Nanobody edits against a HicA family toxin

The target is a bacterial type II toxin-antitoxin system HicA family toxin.

Target sequence: MPLAFRDLKEEVEAEGYSLEMTSKGHYWVITPSGGKLITFAVNHKQNSRGEVFDSYVSKVRKAIREDQRKEELV

Starting nanobody, numbered sequentially: QVQLVESGGGSVQAGGSLRLSCAASGRTSSLKSMAWFRQAPGKERENVAVIDFLFGETYYAESVKGRFTISRDNAKNTVYLQMNSLKPEDTAVYYCAAAKGIVLVLPPADEYDYWGQGTQVTVSS

Predicted complex (target, then binder):
Amino acid sequence: MPLAFRDLKEEVEAEGYSLEMTSKGHYWVITPSGGKLITFAVNHKQNSRGEVFDSYVSKVRKAIREDQRKEELV
Amino acid sequence: QVQLVESGGGSVQAGGSLRLSCAASGRTSSLKSMAWFRQAPGKERENVAVIDFLFGETYYAESVKGRFTISRDNAKNTVYLQMNSLKPEDTAVYYCAAAKGIVLVLPPADEYDYWGQGTQVTVSS
């Protein structure tokens, strides 16, 4: 089931990451050190509400876990 | 930084095949995705194919699905674009691009950090 963009944003930010919008309504997940981690698309309907498909949500979560794993090894 | 060098461009008759290569050098461990773009005269640069290095997923523009294949040789930091069943409308300058983050789907050019100088592909009827 798709996740609301706002919920994914809160989840990402709770981990210390941030989001930057690209020119076409995509977003970069930005690491705490300022690097680009992963980009994903948002399905915007009307207003500023948006949904993120499950396949993107799972990939964003996996990318964050992999990034955190690398930080632990350093 | 990172340098990208394309090769394999040239002229071919319609129905023919070409294989483009993009060799990455420099700080290549920072790269997480690579892509091919193309630009025909008078048109906007268009994303043709993407491959990500974490999930190994590939994405293609509808105009090339079934005819083009992007692939990666991890040992050589090289990606390829195999172009089969070429048409005159495939004529363009083809550019290799790379990003320091994982790129999903076919995003605009401004999501890529590094660019090659391009290689000409000409398909004659």
């Amino acid at each position: 089931m798709p996740l609301a963009f706002r919920d994914l944003k809160e989840e990402v930010e709770a981990e210390g990451y941030s989001l930057e919008m690209t020119s076409k309504g995509h977003y970069w997940v930005i690491t705490p050190s300022g690097g680009k981690l992963i980009t994903f698309a948002v399905n915007h309907k009307q207003n500023s509400r948006g949904e993120v498909f499950d396949s993107y949500v799972s990939k964003v979560r996996k990318a964050i876990r992999e990034d955190q794993r690398k930080e632990e090894l350093v | 930084q990172v340098q990208l060098v394309e090769s394999g461009g040239g002229s071919v008759q319609a129905g023919g095949s070409l294989r483009l290569s993009c060799a990455a050098s420099g700080r290549t461990s920072s790269l997480k995705s690579m892509a091919w773009f193309r630009q025909a005269p008078g048109k906007e640069r268009e994303n043709v194919a993407v491959i990500d290095f974490l999930f190994g997923e590939t994405y293609y523009a509808e105009s090339v699905k079934g005819r083009f294949t992007i692939s990666r040789d991890n040992a050589k930091n090289t990606v390829y674009l195999q172009m089969n069943s070429l048409k005159p409308e495939d004529t363009a300058v083809y550019y290799c691009a790379a990003a320091k983050g994982i790129v999903l789907v076919l995003p605009p050019a401004d999501e890529y950090d590094y660019w090659g100088q391009g290689t000409q592909v000409t398909v004659s009827s």

All structures and binding effects here are computed, and however plausible, none has been measured.

1. What do L54V and I102D do to the starting design? In CDR2, L54 rests on target A63. In CDR3, I102 packs against target I38 and forms backbone hydrogen bonds with target L37 and T39. Prediction: The pair is strongly deleterious, with no reliable pose. Aspartate may suit the hydrophobic I38 poorly.

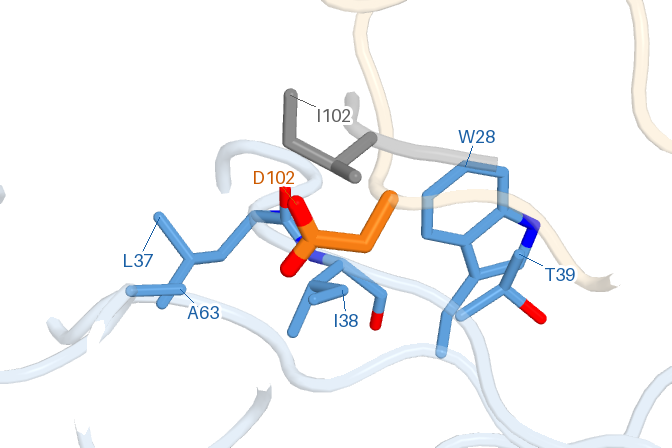
I102D overlaid on the starting pose near target W28, L37, I38, T39 and A63, with the old side chain gray, the new orange and the target blue. Only one of the repeated predictions is pictured each time, with dashes for its possible hydrogen bonds; the text follows the consensus of the predictions, so the two can differ.

2. How do I102F and L104G fare? Both original residues touch target I38, and L104 also meets target Y56 and K59. Prediction: They are strongly deleterious and yield no dependable pose. Phenylalanine may crowd the strand, while glycine removes a packing side chain.

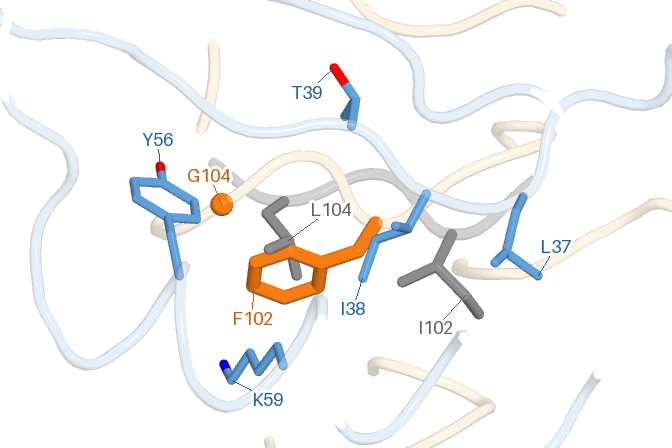
I102F and L104G with target L37, I38, T39, Y56 and K59.

3. What follows from L54F and D110G? L54 touches target A63, and D110 hydrogen-bonds to target S23. Prediction: The combination is beneficial and becomes the working design. F54 packs against target E66, G110 makes no lasting contact, and L104 gains a backbone hydrogen bond to target T39. The ring's longer reach may help, though neither edit is isolated.

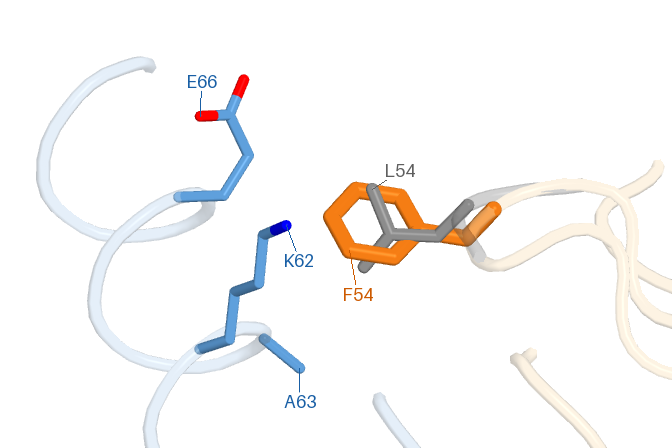
L54F with target K62, A63 and E66.

4. What about F54Y with L104R? F54 lies against target E66, while L104 packs on target I38, Y56 and K59. Prediction: The effect is strongly deleterious, leaving the pose uncertain. Arginine would plausibly bring positive charge into a largely nonpolar site beside K59.

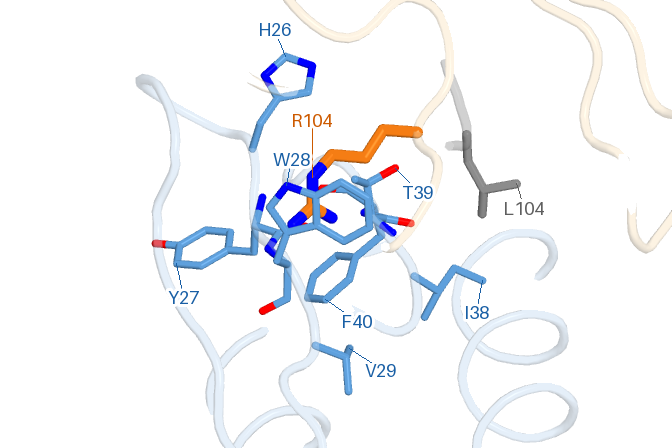
L104R overlaid on the working design's pose near target H26, Y27, W28, V29, I38, T39 and F40.

5. How do F55W and G101Q compare? F55 rests on target K59 and K62, and G101 grazes target W28, K36 and L37. Prediction: This candidate is strongly deleterious, without a trustworthy pose. Both edits add bulk, and either could obstruct the fit.

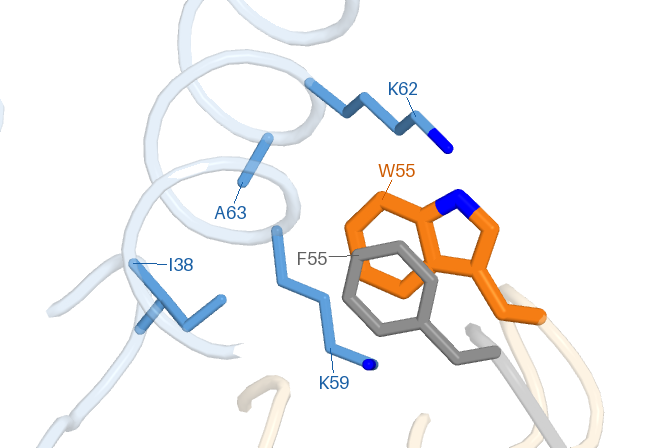
F55W with target I38, K59, K62 and A63.

6. What happens with Y59P and I102R? The binder's Y59 has no lasting target contact, whereas I102 pairs with the target strand at L37 to T39. Prediction: Together they are strongly deleterious, and no clear pose emerges. Proline could distort the binder's own strand, and arginine replaces a compact hydrophobic group.

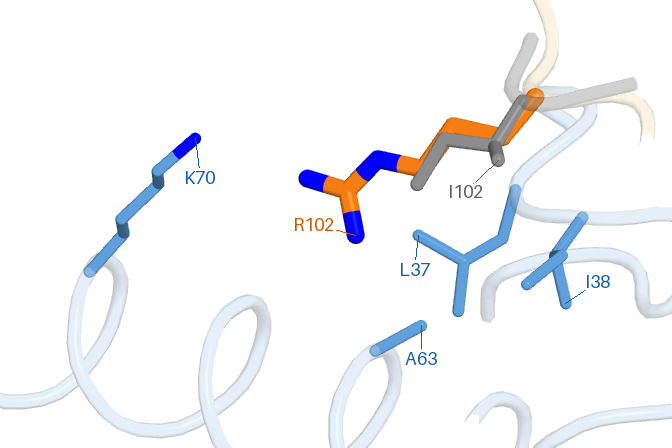
I102R with target L37, I38, A63 and K70.

7. What do L31I and P107L bring? Neither L31 in CDR1 nor P107 in CDR3 touches the target consistently. Prediction: The pair is strongly beneficial and joins the working design. L107 packs against target T22, W28 and T39, while I31 stays out of contact. L104 adds a backbone hydrogen bond to target Y56, V105 reaches target T39, and E111 forms a salt bridge with target K36. Leucine covering the sheet is a likely explanation, though it is not tried alone.

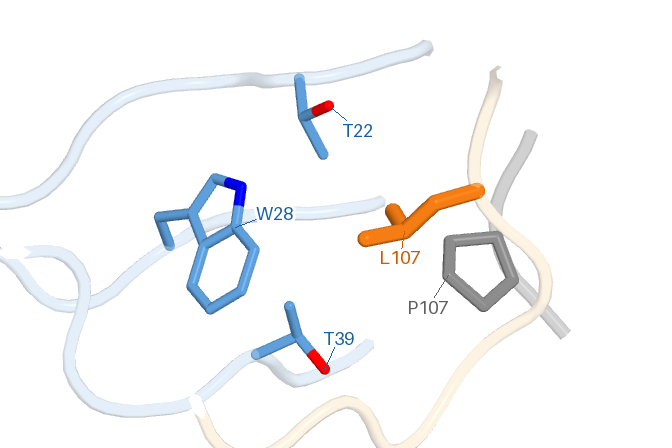
P107L with target T22, W28 and T39.

8. Where do K100I and V103Y lead? K100 brushes target K36, and V103 packs against target W28. Prediction: A strongly deleterious result follows. I100 still only brushes K36, but Y103 meets target T39 instead of W28, and V105 loses T39. The ring may be too large for this spot.

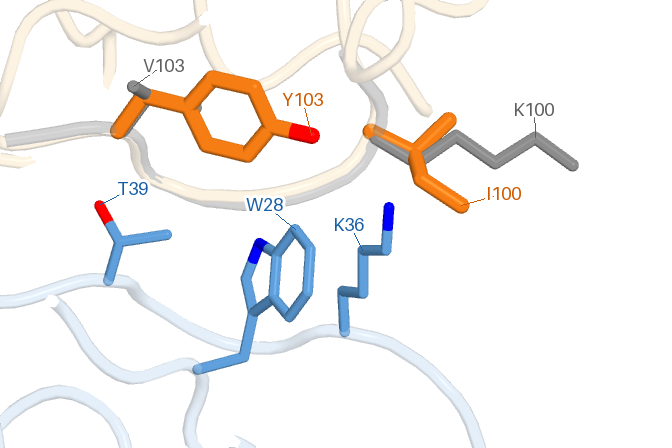
V103Y and K100I with target W28, K36 and T39.

9. What is the effect of F54K and F55W? F54 touches target E66, and F55 touches target K59 and K62. Prediction: The effect is neutral, and the working design stays. K54 forms a salt bridge with E66, and W55 adds target I38 to its contacts. Tryptophan can evidently fit, casting suspicion on G101Q in candidate 5.

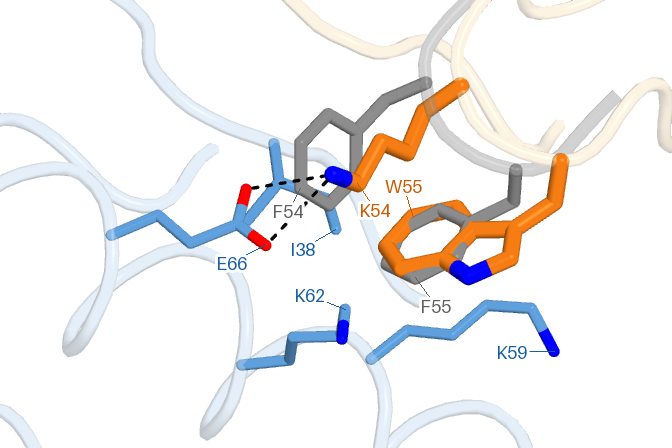
F55W and F54K with target I38, K59, K62 and E66.

10. How do E57D and G101N perform? E57 packs against target K59 and forms a salt bridge with it, while G101 skims target W28, K36 and L37. Prediction: They are deleterious. D57 keeps only the salt bridge. N101 packs on W28 and K36 and hydrogen-bonds to the K36 backbone, but V103 loses W28. A side chain at 101 may displace its neighbors.

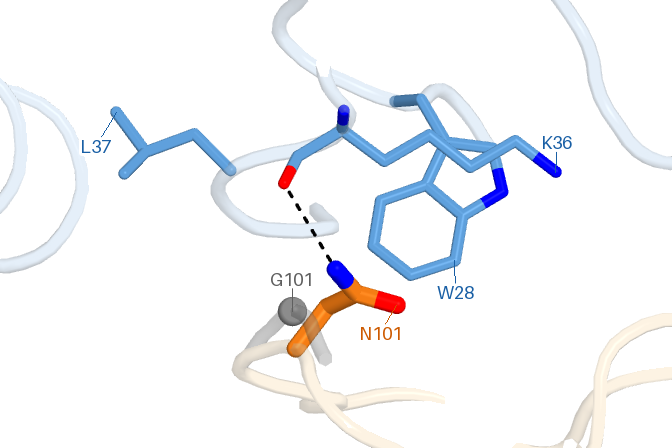
G101N with target W28, K36 and L37.

11. What comes of G101R and L107F? G101 sits lightly by target W28, K36 and L37, and L107 covers target T22, W28 and T39. Prediction: The outcome is strongly deleterious, with no convincing pose. Both larger side chains may be short of room near W28.

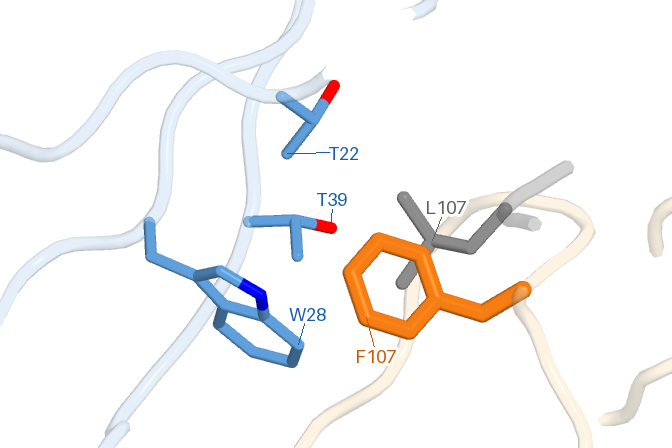
L107F with target T22, W28 and T39.

12. What about V105L and E111Y? V105 touches target H26, T39 and Y56. E111 hydrogen-bonds to target T22 and W28 and pairs with the charge of target K36. Prediction: These edits are strongly deleterious. L105 loses Y56, and Y111 packs on T22 and W28 but cannot form the salt bridge. Either loss could matter.

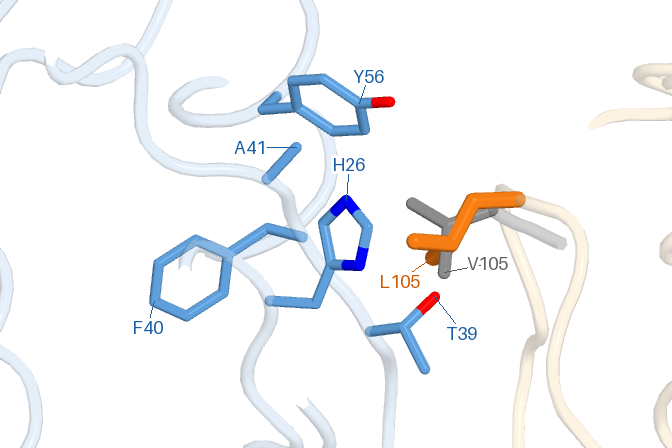
V105L with target H26, T39, F40, A41 and Y56.

13. How does E57Y combine with I102R? E57 forms a salt bridge with target K59, and I102 lies along target L37 to T39. Prediction: The combination is strongly deleterious. Y57 packs against K59 without the charge pairing. R102 keeps the backbone bonds and forms a salt bridge with target E66, but nearby target K70 may repel it.

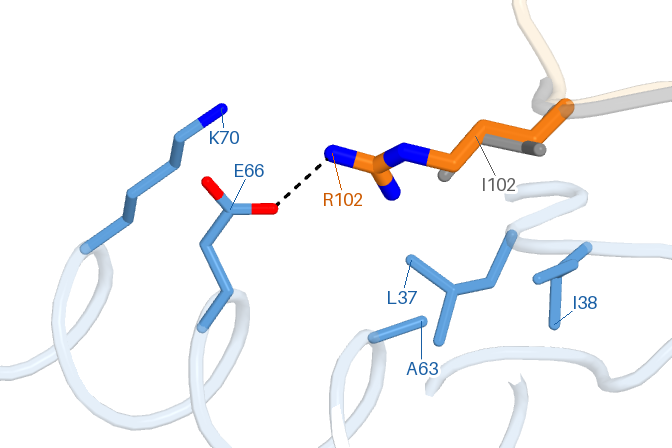
I102R with target L37, I38, A63, E66 and K70.

14. What do L104F and E111D change? L104 packs against target I38, Y56 and K59, with backbone hydrogen bonds to T39 and Y56. E111 engages target T22, W28 and K36. Prediction: The change is strongly deleterious. F104 adds packing on target T39 and F40 but loses those backbone bonds, and D111 loses the K36 salt bridge. The ring may shift the loop, and aspartate may be too short.

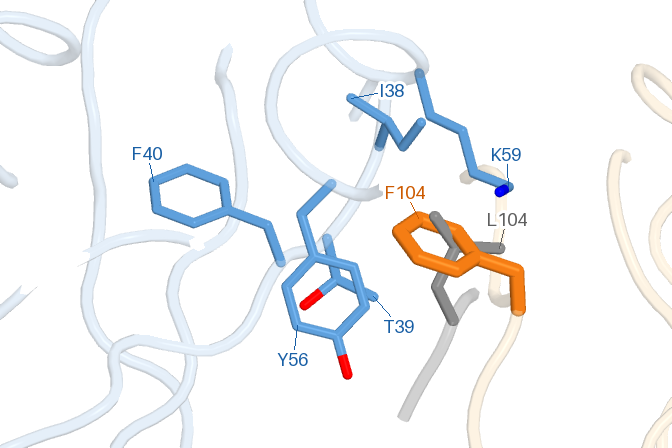
L104F with target I38, T39, F40, Y56 and K59.

15. What results from F54L and G101R? F54 leans on target E66, and G101 grazes target W28, K36 and L37. Prediction: The pair is strongly deleterious. L54 has no lasting contact. R101 packs on W28 and K36 while V103 loses W28, as with asparagine at 101, again suggesting crowding.

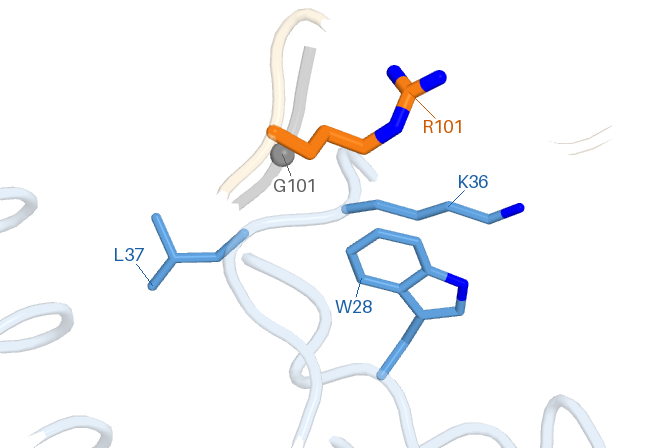
G101R with target W28, K36 and L37.

16. How do Y59S and L104Y fare? The binder's Y59 just touches target Y56, and L104 sits among target I38, Y56 and K59. Prediction: This candidate is deleterious. S59 falls out of contact. Y104 keeps the packing and hydrogen-bonds to the target's T39 backbone, but leucine's backbone bonds disappear, and L107 loses target W28. An aromatic ring again seems to unsettle the loop.

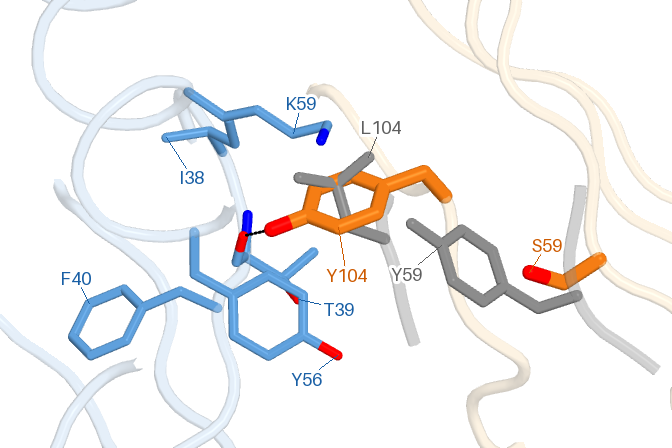
L104Y and Y59S with target I38, T39, F40, Y56 and K59.

17. What follows from V103T and L107P? V103 touches target W28, and L107 spans target T22, W28 and T39. Prediction: The edits are strongly deleterious. T103 packs on W28 and T39, but P107 only skims target H26 and T39, and L104 loses its backbone bonds. This fits a role for leucine at 107, although threonine may contribute.

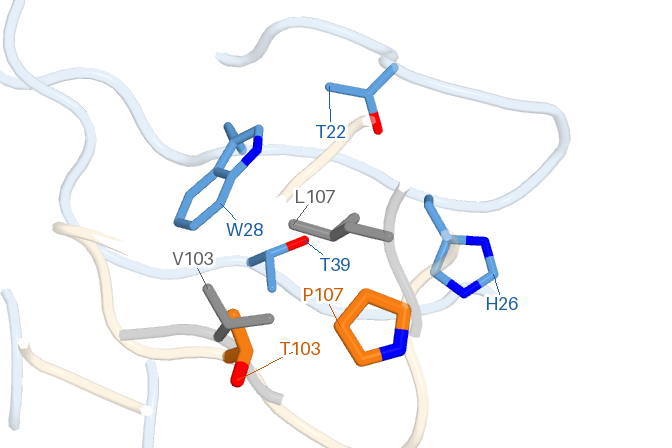
V103T and L107P with target T22, H26, W28 and T39.

18. What do E57D and K100S do? E57 pairs with target K59, and K100 brushes target K36. Prediction: They are neutral and are not carried forward. D57 retains the salt bridge, and S100 remains marginal. Either acid seems adequate, which points toward G101N in candidate 10.

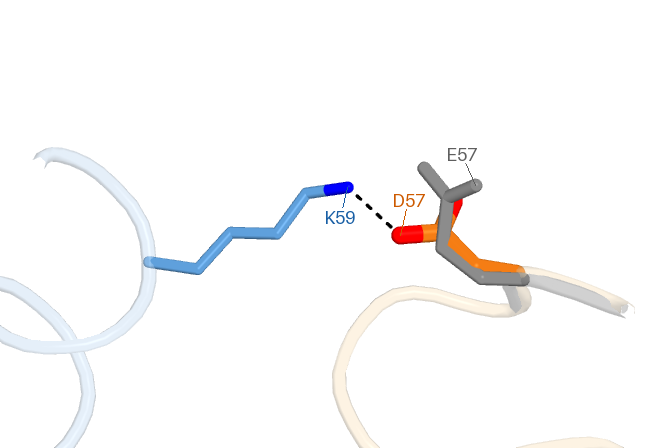
E57D with target K59.

19. How do V103N and V105Y compare? V103 rests on target W28, and V105 on target H26, T39 and Y56. Prediction: Their effect is strongly deleterious. Y105 extends to target F40 and A41, but N103 hardly meets W28, and L104 loses its backbone bond to Y56. The added packing apparently cannot offset these losses.

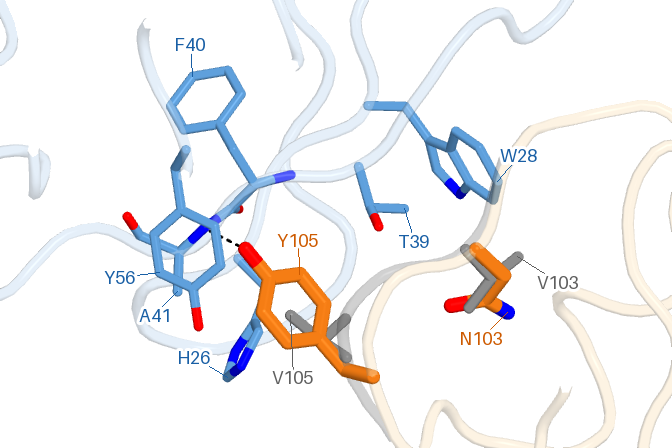
V105Y and V103N with target H26, W28, T39, F40, A41 and Y56.

The best design is candidate 7, carrying L31I, L54F, P107L and D110G. It has a confidently modelled interface and is predicted to bind far better than the start.

Final sequence: QVQLVESGGGSVQAGGSLRLSCAASGRTSSIKSMAWFRQAPGKERENVAVIDFFFGETYYAESVKGRFTISRDNAKNTVYLQMNSLKPEDTAVYYCAAAKGIVLVLLPAGEYDYWGQGTQVTVSS

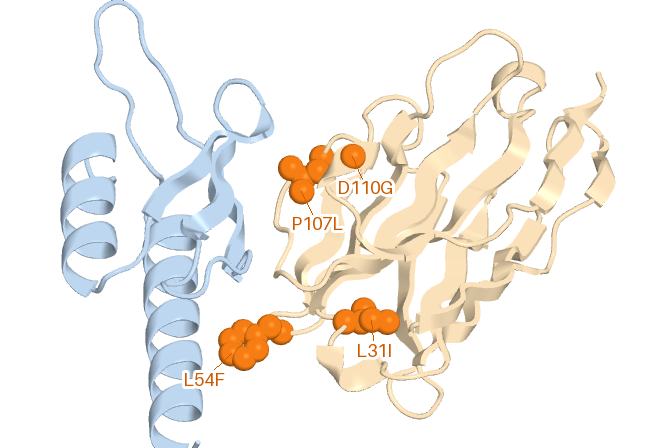
The final complex, with the target pale blue, the binder pale orange and the changed side chains as orange spheres.

The predictions favor a CDR3 that pairs its backbone with the target strand at L37 to T39 and covers the surrounding surface with aliphatic side chains. Binder I102 and L104 meet target I38, V103 and L107 meet target W28, and V105 meets target H26, T39 and Y56. Glycine is favored at binder position 101, and glutamate at 111, where it reaches target T22, W28 and K36.

CDR2, against the target helix, appears more tolerant. The predictions accept phenylalanine or lysine at 54 near target E66, an aromatic at 55 over target K59 and K62, and either acid at 57 facing K59.

Because edits come in pairs, individual effects remain inferences. Still, the predictions disfavor side chains at 101, charge at 102 or 104, and aromatic rings at 102 to 105 or 107. Extra contacts do not appear to help when they cost the loop its existing packing and backbone hydrogen bonds.